A phenylalanine at the start of a helix offers its aromatic ring to any protein that binds this face of guanylate kinase from Actinomycetota. Around it lie leucines, several acidic side chains and a short stretch of strand. The binder is a 93-residue miniprotein that lays two helices across this surface.

Target sequence: MIAKLVVLSGPSAVGKGTLASYIIEQNKDYELSVSATTRSPRPGEIDGISYRFVSEDEFSRMQQSNELLEWATVHGQHRYGTPRFPVEKALAEGKNVVLEIDVQGAFQVKKSFPEALLVFVNPPSFEELEARMEKRGTESPEDKLRRLETATSELSQADSFDFQVINDEVARCAQEVVDLVKSN

Starting binder sequence: QDDNPLDAGLPPEERARRRRLNREYERMRQVLKGQRFELARQLRAVQDLGDAVDATGDPGLGRLRAAIPAAWASILAQVRTVWAAYIAVLRLQ

Backbone model:
Amino acid sequence: MIAKLVVLSGPSAVGKGTLASYIIEQNKDYELSVSATTRSPRPGEIDGISYRFVSEDEFSRMQQSNELLEWATVHGQHRYGTPRFPVEKALAEGKNVVLEIDVQGAFQVKKSFPEALLVFVNPPSFEELEARMEKRGTESPEDKLRRLETATSELSQADSFDFQVINDEVARCAQEVVDLVKSN
Amino acid sequence: QDDNPLDAGLPPEERARRRRLNREYERMRQVLKGQRFELARQLRAVQDLGDAVDATGDPGLGRLRAAIPAAWASILAQVRTVWAAYIAVLRLQ
Repeated sequence: MIAKLVVLSGPSAVGKGTLASYIIEQNKDYELSVSATTRSPRPGEIDGISYRFVSEDEFSRMQQSNELLEWATVHGQHRYGTPRFPVEKALAEGKNVVLEIDVQGAFQVKKSFPEALLVFVNPPSFEELEARMEKRGTESPEDKLRRLETATSELSQADSFDFQVINDEVARCAQEVVDLVKSN
Repeated sequence: QDDNPLDAGLPPEERARRRRLNREYERMRQVLKGQRFELARQLRAVQDLGDAVDATGDPGLGRLRAAIPAAWASILAQVRTVWAAYIAVLRLQ
């Protein structure tokens, strides 16, 4: 197999998005998966680029027809999911596909697509993850504790992934991911 | 298999030695795995206890309410320690 579906997961402040963008920018044989969502576009978002914006009925049809590799309801309001066909098409064209999703989505993908490479992105230290969370928040102490508990729970699941990397420097970490894909 | 792709250019005996070290590092990570899972569970349990105490509002729970921040802080300190050990092992692999 030449092309791979690569799933990147890790706690919220670990830098998954920056890592995914760096991989895509530096490797023309990689592309990013575009998620489907039932929410309305925000200003500046472009259908088919930012997200594939679909109706509630169309999303439900996709669920029933097994057209999603993974999906979730976010905040009890809107659904997000990964369309199967665009991923399979890119792989057939020889492009590796990067999918940035949460831990539960990654486990769904592995069930739906067993050949996927699940890569967990670790912070360089727990203290650095805490510090990044602090910079983003004007939150109450209670909300900070909930975010730390969530991050701890996600980090505890890292051993269920096929591979783990440490995002200490984006370029080094991106190259490690690319090398793992080439070897697998 | 235990082979690290970054070791491919090393002599065969050195690659074999690194494979044995990687197995030992994996065993260390497995010991730490149980601790990481348990600490995550304990942190959630203390969070849930605090929420229940707050929701109940019983003045008779004053000593328990006062103890919750210290229990949470103690568990978090252990999280930091176990994760430092885990990351140190992961970096050697």

All structures and shifts in binding described here are computational predictions, not experimental observations. Each round alters the best design so far, called the reference, and is compared with it. Changes are always in the binder, and residues numbered above 100 belong to the target.

## Round 1: Lys33 and Arg44

Lysine 33 changes to leucine and arginine 44 to lysine, both in the first helix. Lys33 rests against the target's Asp159, while Arg44 forms a salt bridge with Glu149 and a hydrogen bond to Ser153. The variant ranks lower and is set aside. It cannot be placed reliably on the target, so contacts do not reveal which change is responsible.

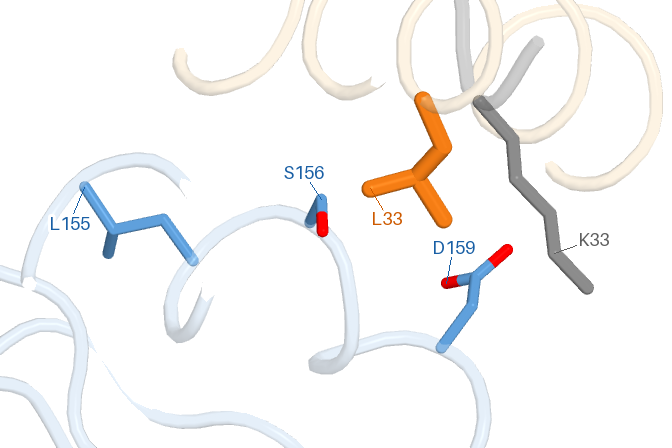
Lysine 33 to leucine near target Leu155, Ser156 and Asp159, with the old side chain gray, the new one orange and target residues blue. In every panel, a dashed line is a polar contact in that particular model; some don't hold up in repeat predictions, and the text doesn't count them.

## Round 2: Phe37 and Tyr86

Phenylalanine 37, which grazes Ser156, changes to tyrosine, and tyrosine 86, which packs and hydrogen-bonds with Asp159 and Gln164, to arginine. Predicted binding is reduced, again with no dependable model of the complex. A flexible arginine may be a poor substitute for the Tyr86 ring, but the two changes cannot be separated.

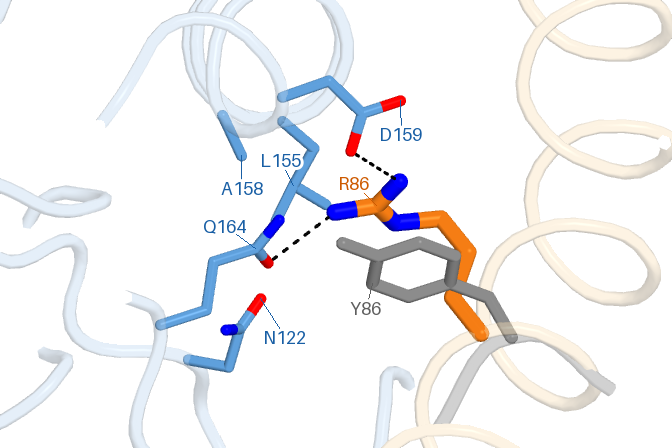
Tyrosine 86 to arginine, with target Asn122, Leu155, Asp159 and Gln164.

## Round 3: Ala40

Alanine 40, whose methyl group touches the target's Thr152, changes to methionine. This is predicted to be highly advantageous, and the variant becomes the reference.

Met40 reaches Leu148 and Glu149 as well as Thr152, probably filling space along the target helix that alanine leaves empty. Nearby contacts shift too: the binder's Gln30 gains a hydrogen bond to Asp159 and Lys33 one to the Ser156 backbone, while Arg36 loses its bonds to Asp159 and the Leu155 backbone.

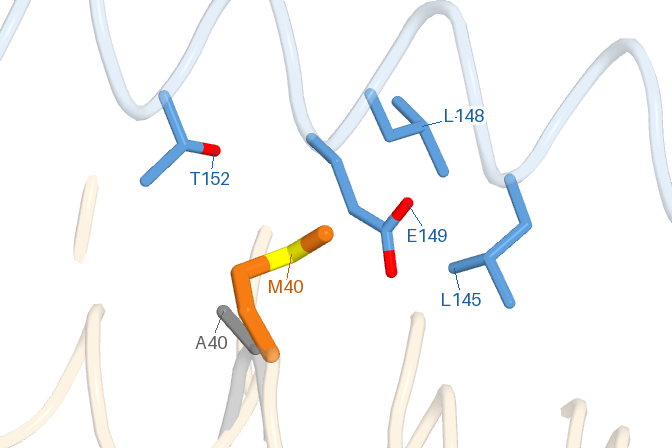
Alanine 40 to methionine, with the old binder laid onto the new pose beside target Leu145, Leu148, Glu149 and Thr152.

## Round 4: Glu26 and Ala84

Glutamate 26 changes to arginine and alanine 84 to asparagine. Neither original residue has a consistent contact with the target. Predicted binding improves, and both changes are carried forward.

Asn84 hydrogen-bonds to Glu127 and the backbone of Phe126, which a methyl group cannot do. It seems the likelier contributor, although Arg26, without a stable contact, could help by making the binder more positive near an acidic surface.

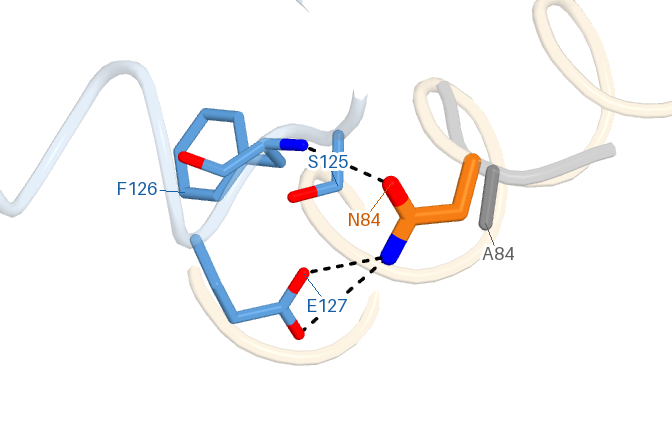
Alanine 84 to asparagine, with target Ser125, Phe126 and Glu127.

## Round 5: Arg44 and Arg91

Arginine 44 changes to glutamine and arginine 91 to lysine. In the reference, Arg44 lies against Leu145 and pairs with Glu142 and Glu149, despite the nearby positive Arg146. Arg91 touches Ile166, pairs with Asp168 and hydrogen-bonds to the Pro124 backbone. The variant ranks far lower.

Gln44 keeps only the Leu145 contact, and Lys91 only that with Ile166. Losing a positive charge between two glutamates is a plausible cause, though neither change is tested alone.

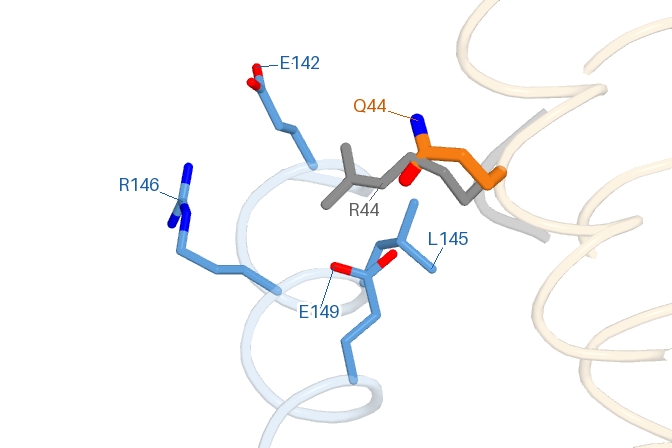
Arginine 44 to glutamine, with target Glu142, Leu145, Arg146 and Glu149.

## Round 6: Leu43 and Arg80

Leucine 43, which touches Leu145, changes to isoleucine. Arginine 80, which lies along Phe126 and forms salt bridges with Glu127 and Glu130, changes to methionine. Together they are predicted to be severely damaging.

Met80 still packs against Phe126 and Glu127 but has no charge to offer, and Ile43 loses touch with Leu145. The binder's Arg44 also parts from Glu142, and Val79 from Phe126. Both lost charge pairing and poorer fit may contribute.

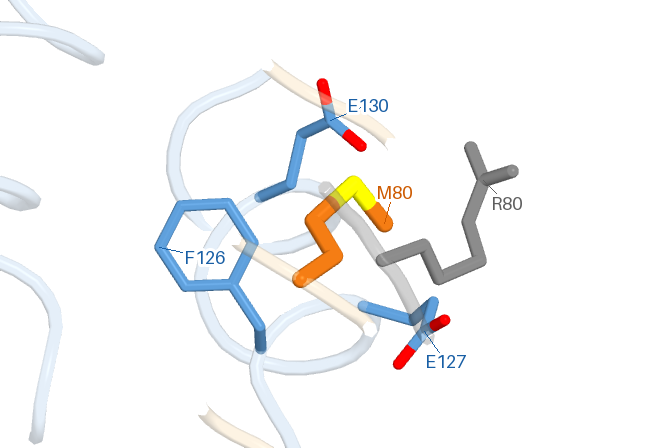
Arginine 80 to methionine, with target Phe126, Glu127 and Glu130.

## Round 7: Trp72 and Arg91

Tryptophan 72, which only brushes Pro141 and Lys144, changes to serine, and arginine 91, the partner of Pro124, Ile166 and Asp168, to tryptophan. Predicted binding is essentially unchanged, and the reference stays.

Ser72 makes no lasting contact, while Trp91 lies against Ile166, Asp168 and Arg172. Either the polar bonds of Arg91 matter little or the new packing compensates for them.

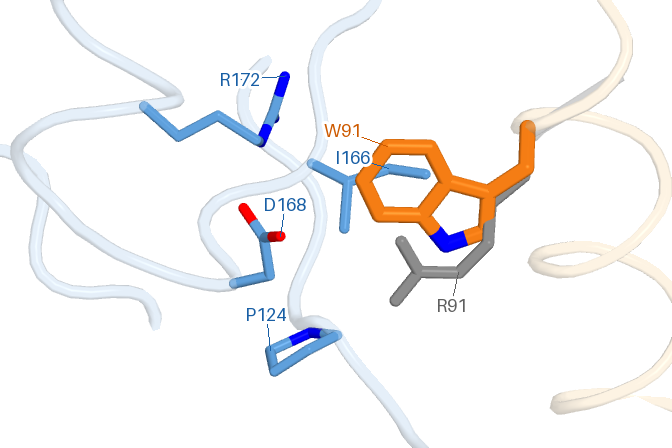
Arginine 91 to tryptophan, with target Pro124, Ile166, Asp168 and Arg172.

## Round 8: Ile87

Isoleucine 87, which sits against the target's Asn122, changes to valine. The change is predicted to be tolerated, but is not kept. One carbon shorter, Val87 merely skims Pro123, Pro124 and Ile166, suggesting that packing from this position onto Asn122 adds little.

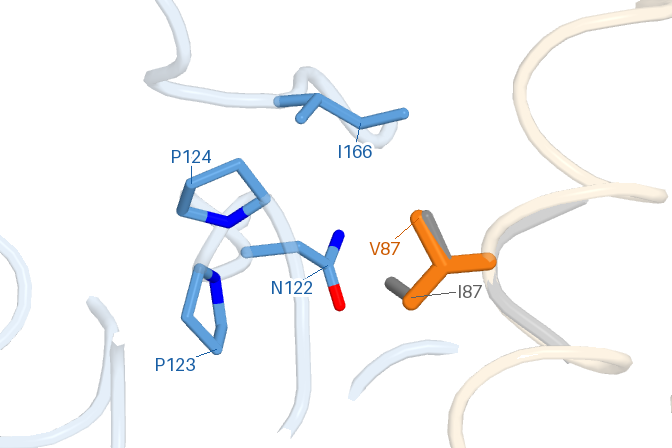
Isoleucine 87 to valine, with target Asn122, Pro123, Pro124 and Ile166.

## Round 9: Asn84

Asparagine 84, hydrogen-bonded to Glu127 and the Phe126 backbone, changes to valine. The design ranks lower. Val84 has no polar group to make those bonds and no regular contact, and the binder's Tyr86 also loses its hydrogen bond to Gln164. This single change supports the idea that Asn84 contributes to the gain in round 4.

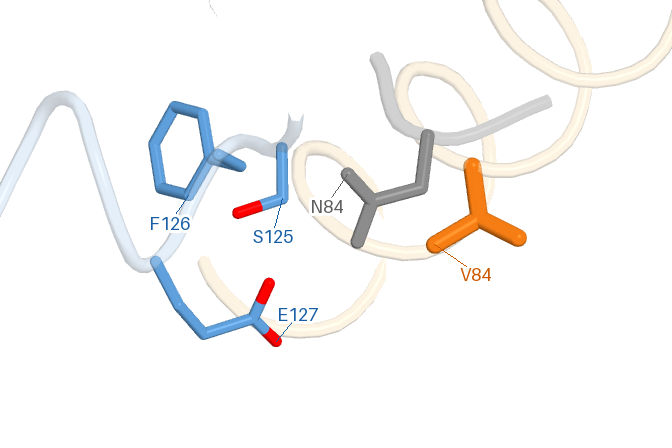
Asparagine 84 to valine, with target Ser125, Phe126 and Glu127.

## Round 10: Gln30 and Leu32

Glutamine 30, which hydrogen-bonds to Asp159, changes to arginine, and leucine 32, which has no settled target contact, to alanine. Predicted binding is reduced. Neither new residue engages the target, even though arginine could in principle pair with aspartate. The cause may be the missing hydrogen bond or an effect of Ala32 within the binder; the contacts do not decide.

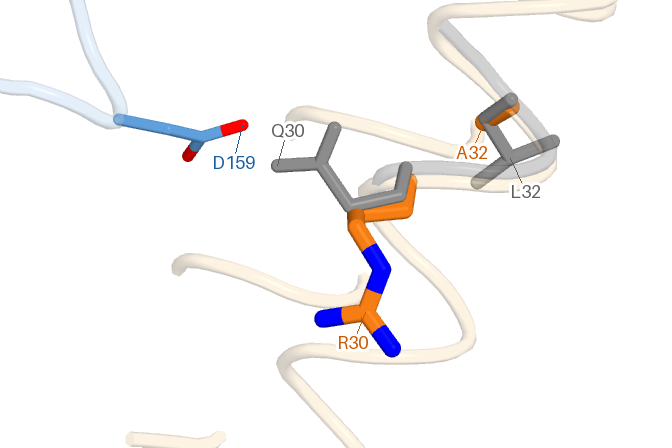
Glutamine 30 to arginine and leucine 32 to alanine, with target Asp159.

## Round 11: Leu90

Leucine 90, nestled against Asn122, Gln164 and Ile166 on the target's strands, changes to aspartate. This is predicted to be damaging. Asp90 hardly reaches those residues, while the binder's Tyr86 loses its bond to Gln164 and Ile87 shifts from Asn122 to Pro124 and Ser125. A short, charged side chain probably covers this uncharged patch poorly and is costly to remove from water.

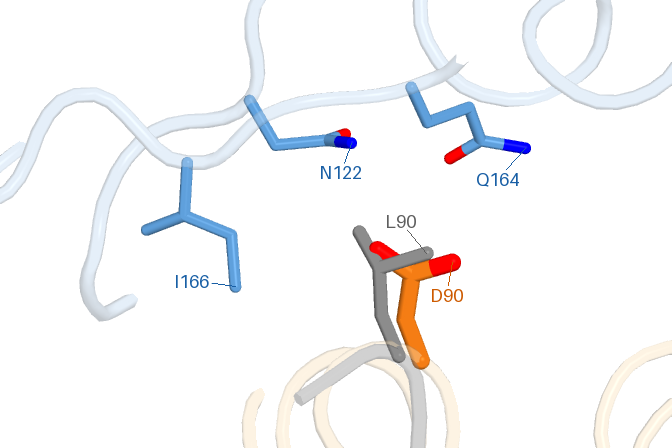
Leucine 90 to aspartate, with target Asn122, Gln164 and Ile166.

## Round 12: Gln1

Glutamine 1, at the tip of the binder's opening loop and without a stable partner, changes to asparagine. The variant ranks about level with the reference, which is retained. Asn1 is equally unengaged, as expected for a similar amide at a chain end.

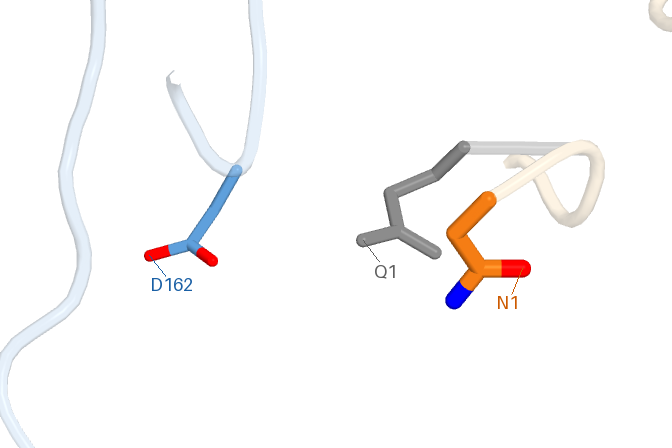
Glutamine 1 to asparagine, with target Asp162.

## Round 13: Lys33 and Arg36

Lysine 33 changes to valine and arginine 36 to leucine. Lys33 touches Ser156, hydrogen-bonds to its backbone and forms a salt bridge with Asp159; Arg36 rests on Thr152. The variant ranks higher and becomes the reference.

Val33 packs against Leu155 and Ser156, while Leu36 lightly touches Thr152 and Leu155. Elsewhere, the binder's Arg26 meets Asp159, Phe37 meets Ser153 and Tyr86 meets Leu155, although Gln30 loses its bond to Asp159. Smaller nonpolar side chains may allow a snugger fit that outweighs the lost polar bonds, but the credit belongs to the pair.

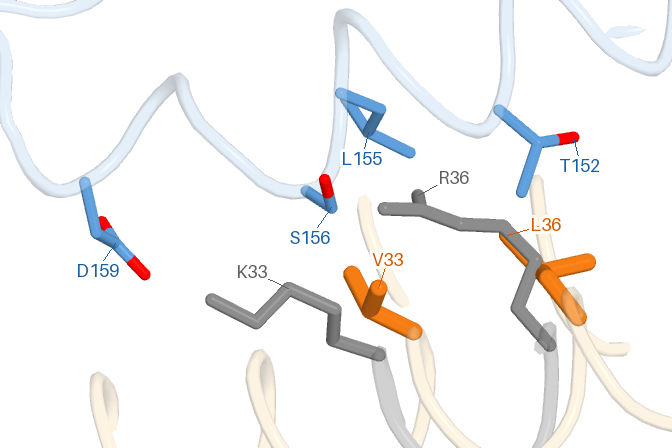
Lysine 33 to valine and arginine 36 to leucine, with target Thr152, Leu155, Ser156 and Asp159.

## Round 14: Pro5 and Ile87

Proline 5, a loop residue touching Phe163, changes to alanine, and isoleucine 87, still against Asn122, to leucine. Predicted binding is about the same, and neither change is kept. Ala5 loses Phe163, while Leu87 contacts Asn122 and Ser125, and Leu90 leaves Asn122. These effects may be small or may cancel.

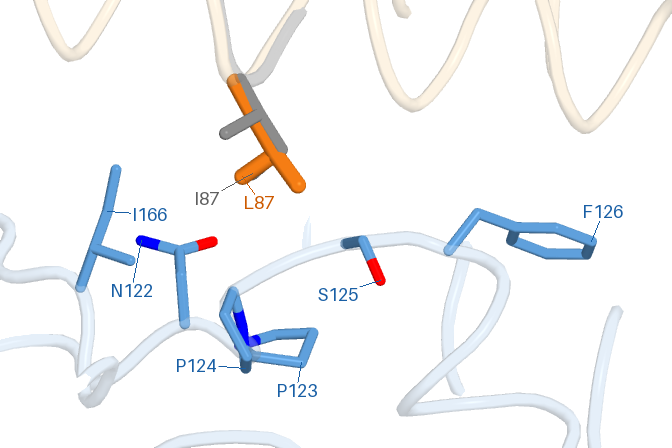
Isoleucine 87 to leucine, with target Asn122 through Phe126 and Ile166.

## Round 15: Phe37 and Arg91

Phenylalanine 37, now covering Thr152, Ser153 and Ser156, changes to glutamine. Arginine 91, which holds Ile166 and the Pro124 backbone, changes to tyrosine. The pair is predicted to be tolerated, without displacing the reference. Gln37 just grazes Thr152 and Ser156, and Tyr91 keeps only Ile166. As in round 7, position 91 appears not to need arginine.

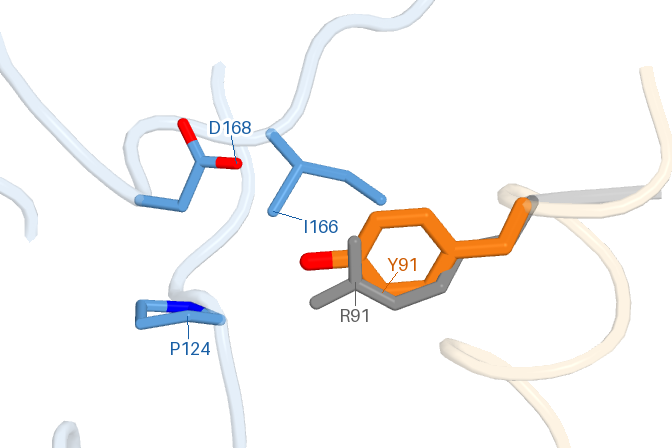
Arginine 91 to tyrosine, with target Pro124, Ile166 and Asp168.

## Round 16: Ile87

Isoleucine 87, in contact with Asn122, changes to proline. The ranking hardly moves, and the reference stands. Like valine, Pro87 skims Pro123, Pro124 and Ile166, while Asn84 gains packing with Ser125 and Tyr86 with Gln164. Proline usually disturbs helices, so this tolerance, perhaps owed to the nearby end of the chain, should not be generalized.

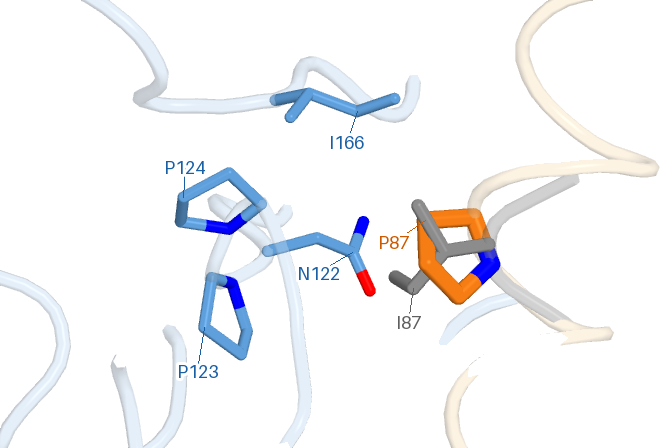
Isoleucine 87 to proline, with target Asn122, Pro123, Pro124 and Ile166.

## Round 17: Arg29

Arginine 29, which forms a salt bridge with Asp159, changes to asparagine. Predicted binding is effectively unchanged, so Arg29 stays. Asn29 has no persistent contact, but Asp159 now pairs with the binder's Arg26 and hydrogen-bonds to Gln30. These neighbors probably make up for the lost bridge.

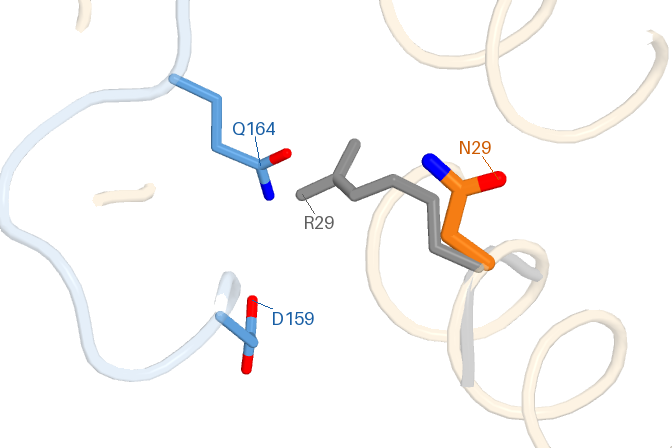
Arginine 29 to asparagine, with target Asp159 and Gln164.

## Round 18: Ala16 and Val31

Alanine 16 changes to arginine and valine 31 to isoleucine, at first-helix positions with no regular target contact. The variant ranks alongside the reference and is not adopted. Neither new side chain engages the target, which likely explains the neutral result.

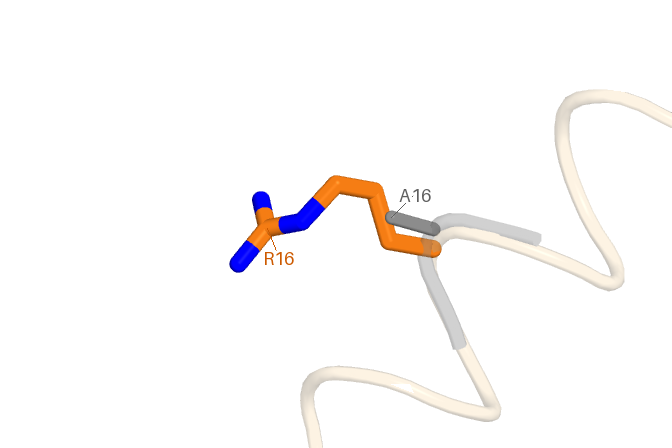
Alanine 16 to arginine, with no target residue near enough to be drawn.

## What the target wants from a binder

The best design is the one from round 13, which ranks far higher than the start and has a confidently predicted interface. It carries glutamate 26 to arginine, lysine 33 to valine, arginine 36 to leucine, alanine 40 to methionine and alanine 84 to asparagine.

Final binder sequence: QDDNPLDAGLPPEERARRRRLNREYRRMRQVLVGQLFELMRQLRAVQDLGDAVDATGDPGLGRLRAAIPAAWASILAQVRTVWNAYIAVLRLQ

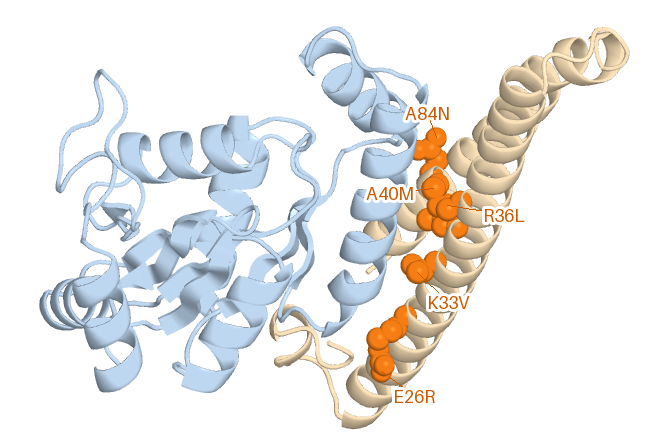
The whole final complex, with the target pale blue, the binder pale orange and side chains that differ from the start as orange spheres.

On the binder's first helix, the predictions favor a long nonpolar side chain at position 40, reaching the target's Leu148, Glu149 and Thr152. They also favor valine 33 and leucine 36 together near Leu155. Arginine appears preferred at 44, between Glu142 and Glu149, although its replacements are tested only alongside other changes.

On the second helix, they favor a hydrogen-bonding amide at 84 and a nonpolar residue at 90. Arg80, facing Glu127 and Glu130, is best kept together with Leu43 on the first helix. Leu76, Val79 and Trp83 surround the target's Phe126 in the model, but their importance is untested. Positions 29, 72, 87 and 91 appear more forgiving.

The changes to avoid, by these predictions, are an aspartate at 90, a small nonpolar residue at 84 and, on the weaker evidence of paired changes, arginine at 30 or 86 and the loss of arginine at 44 or 80.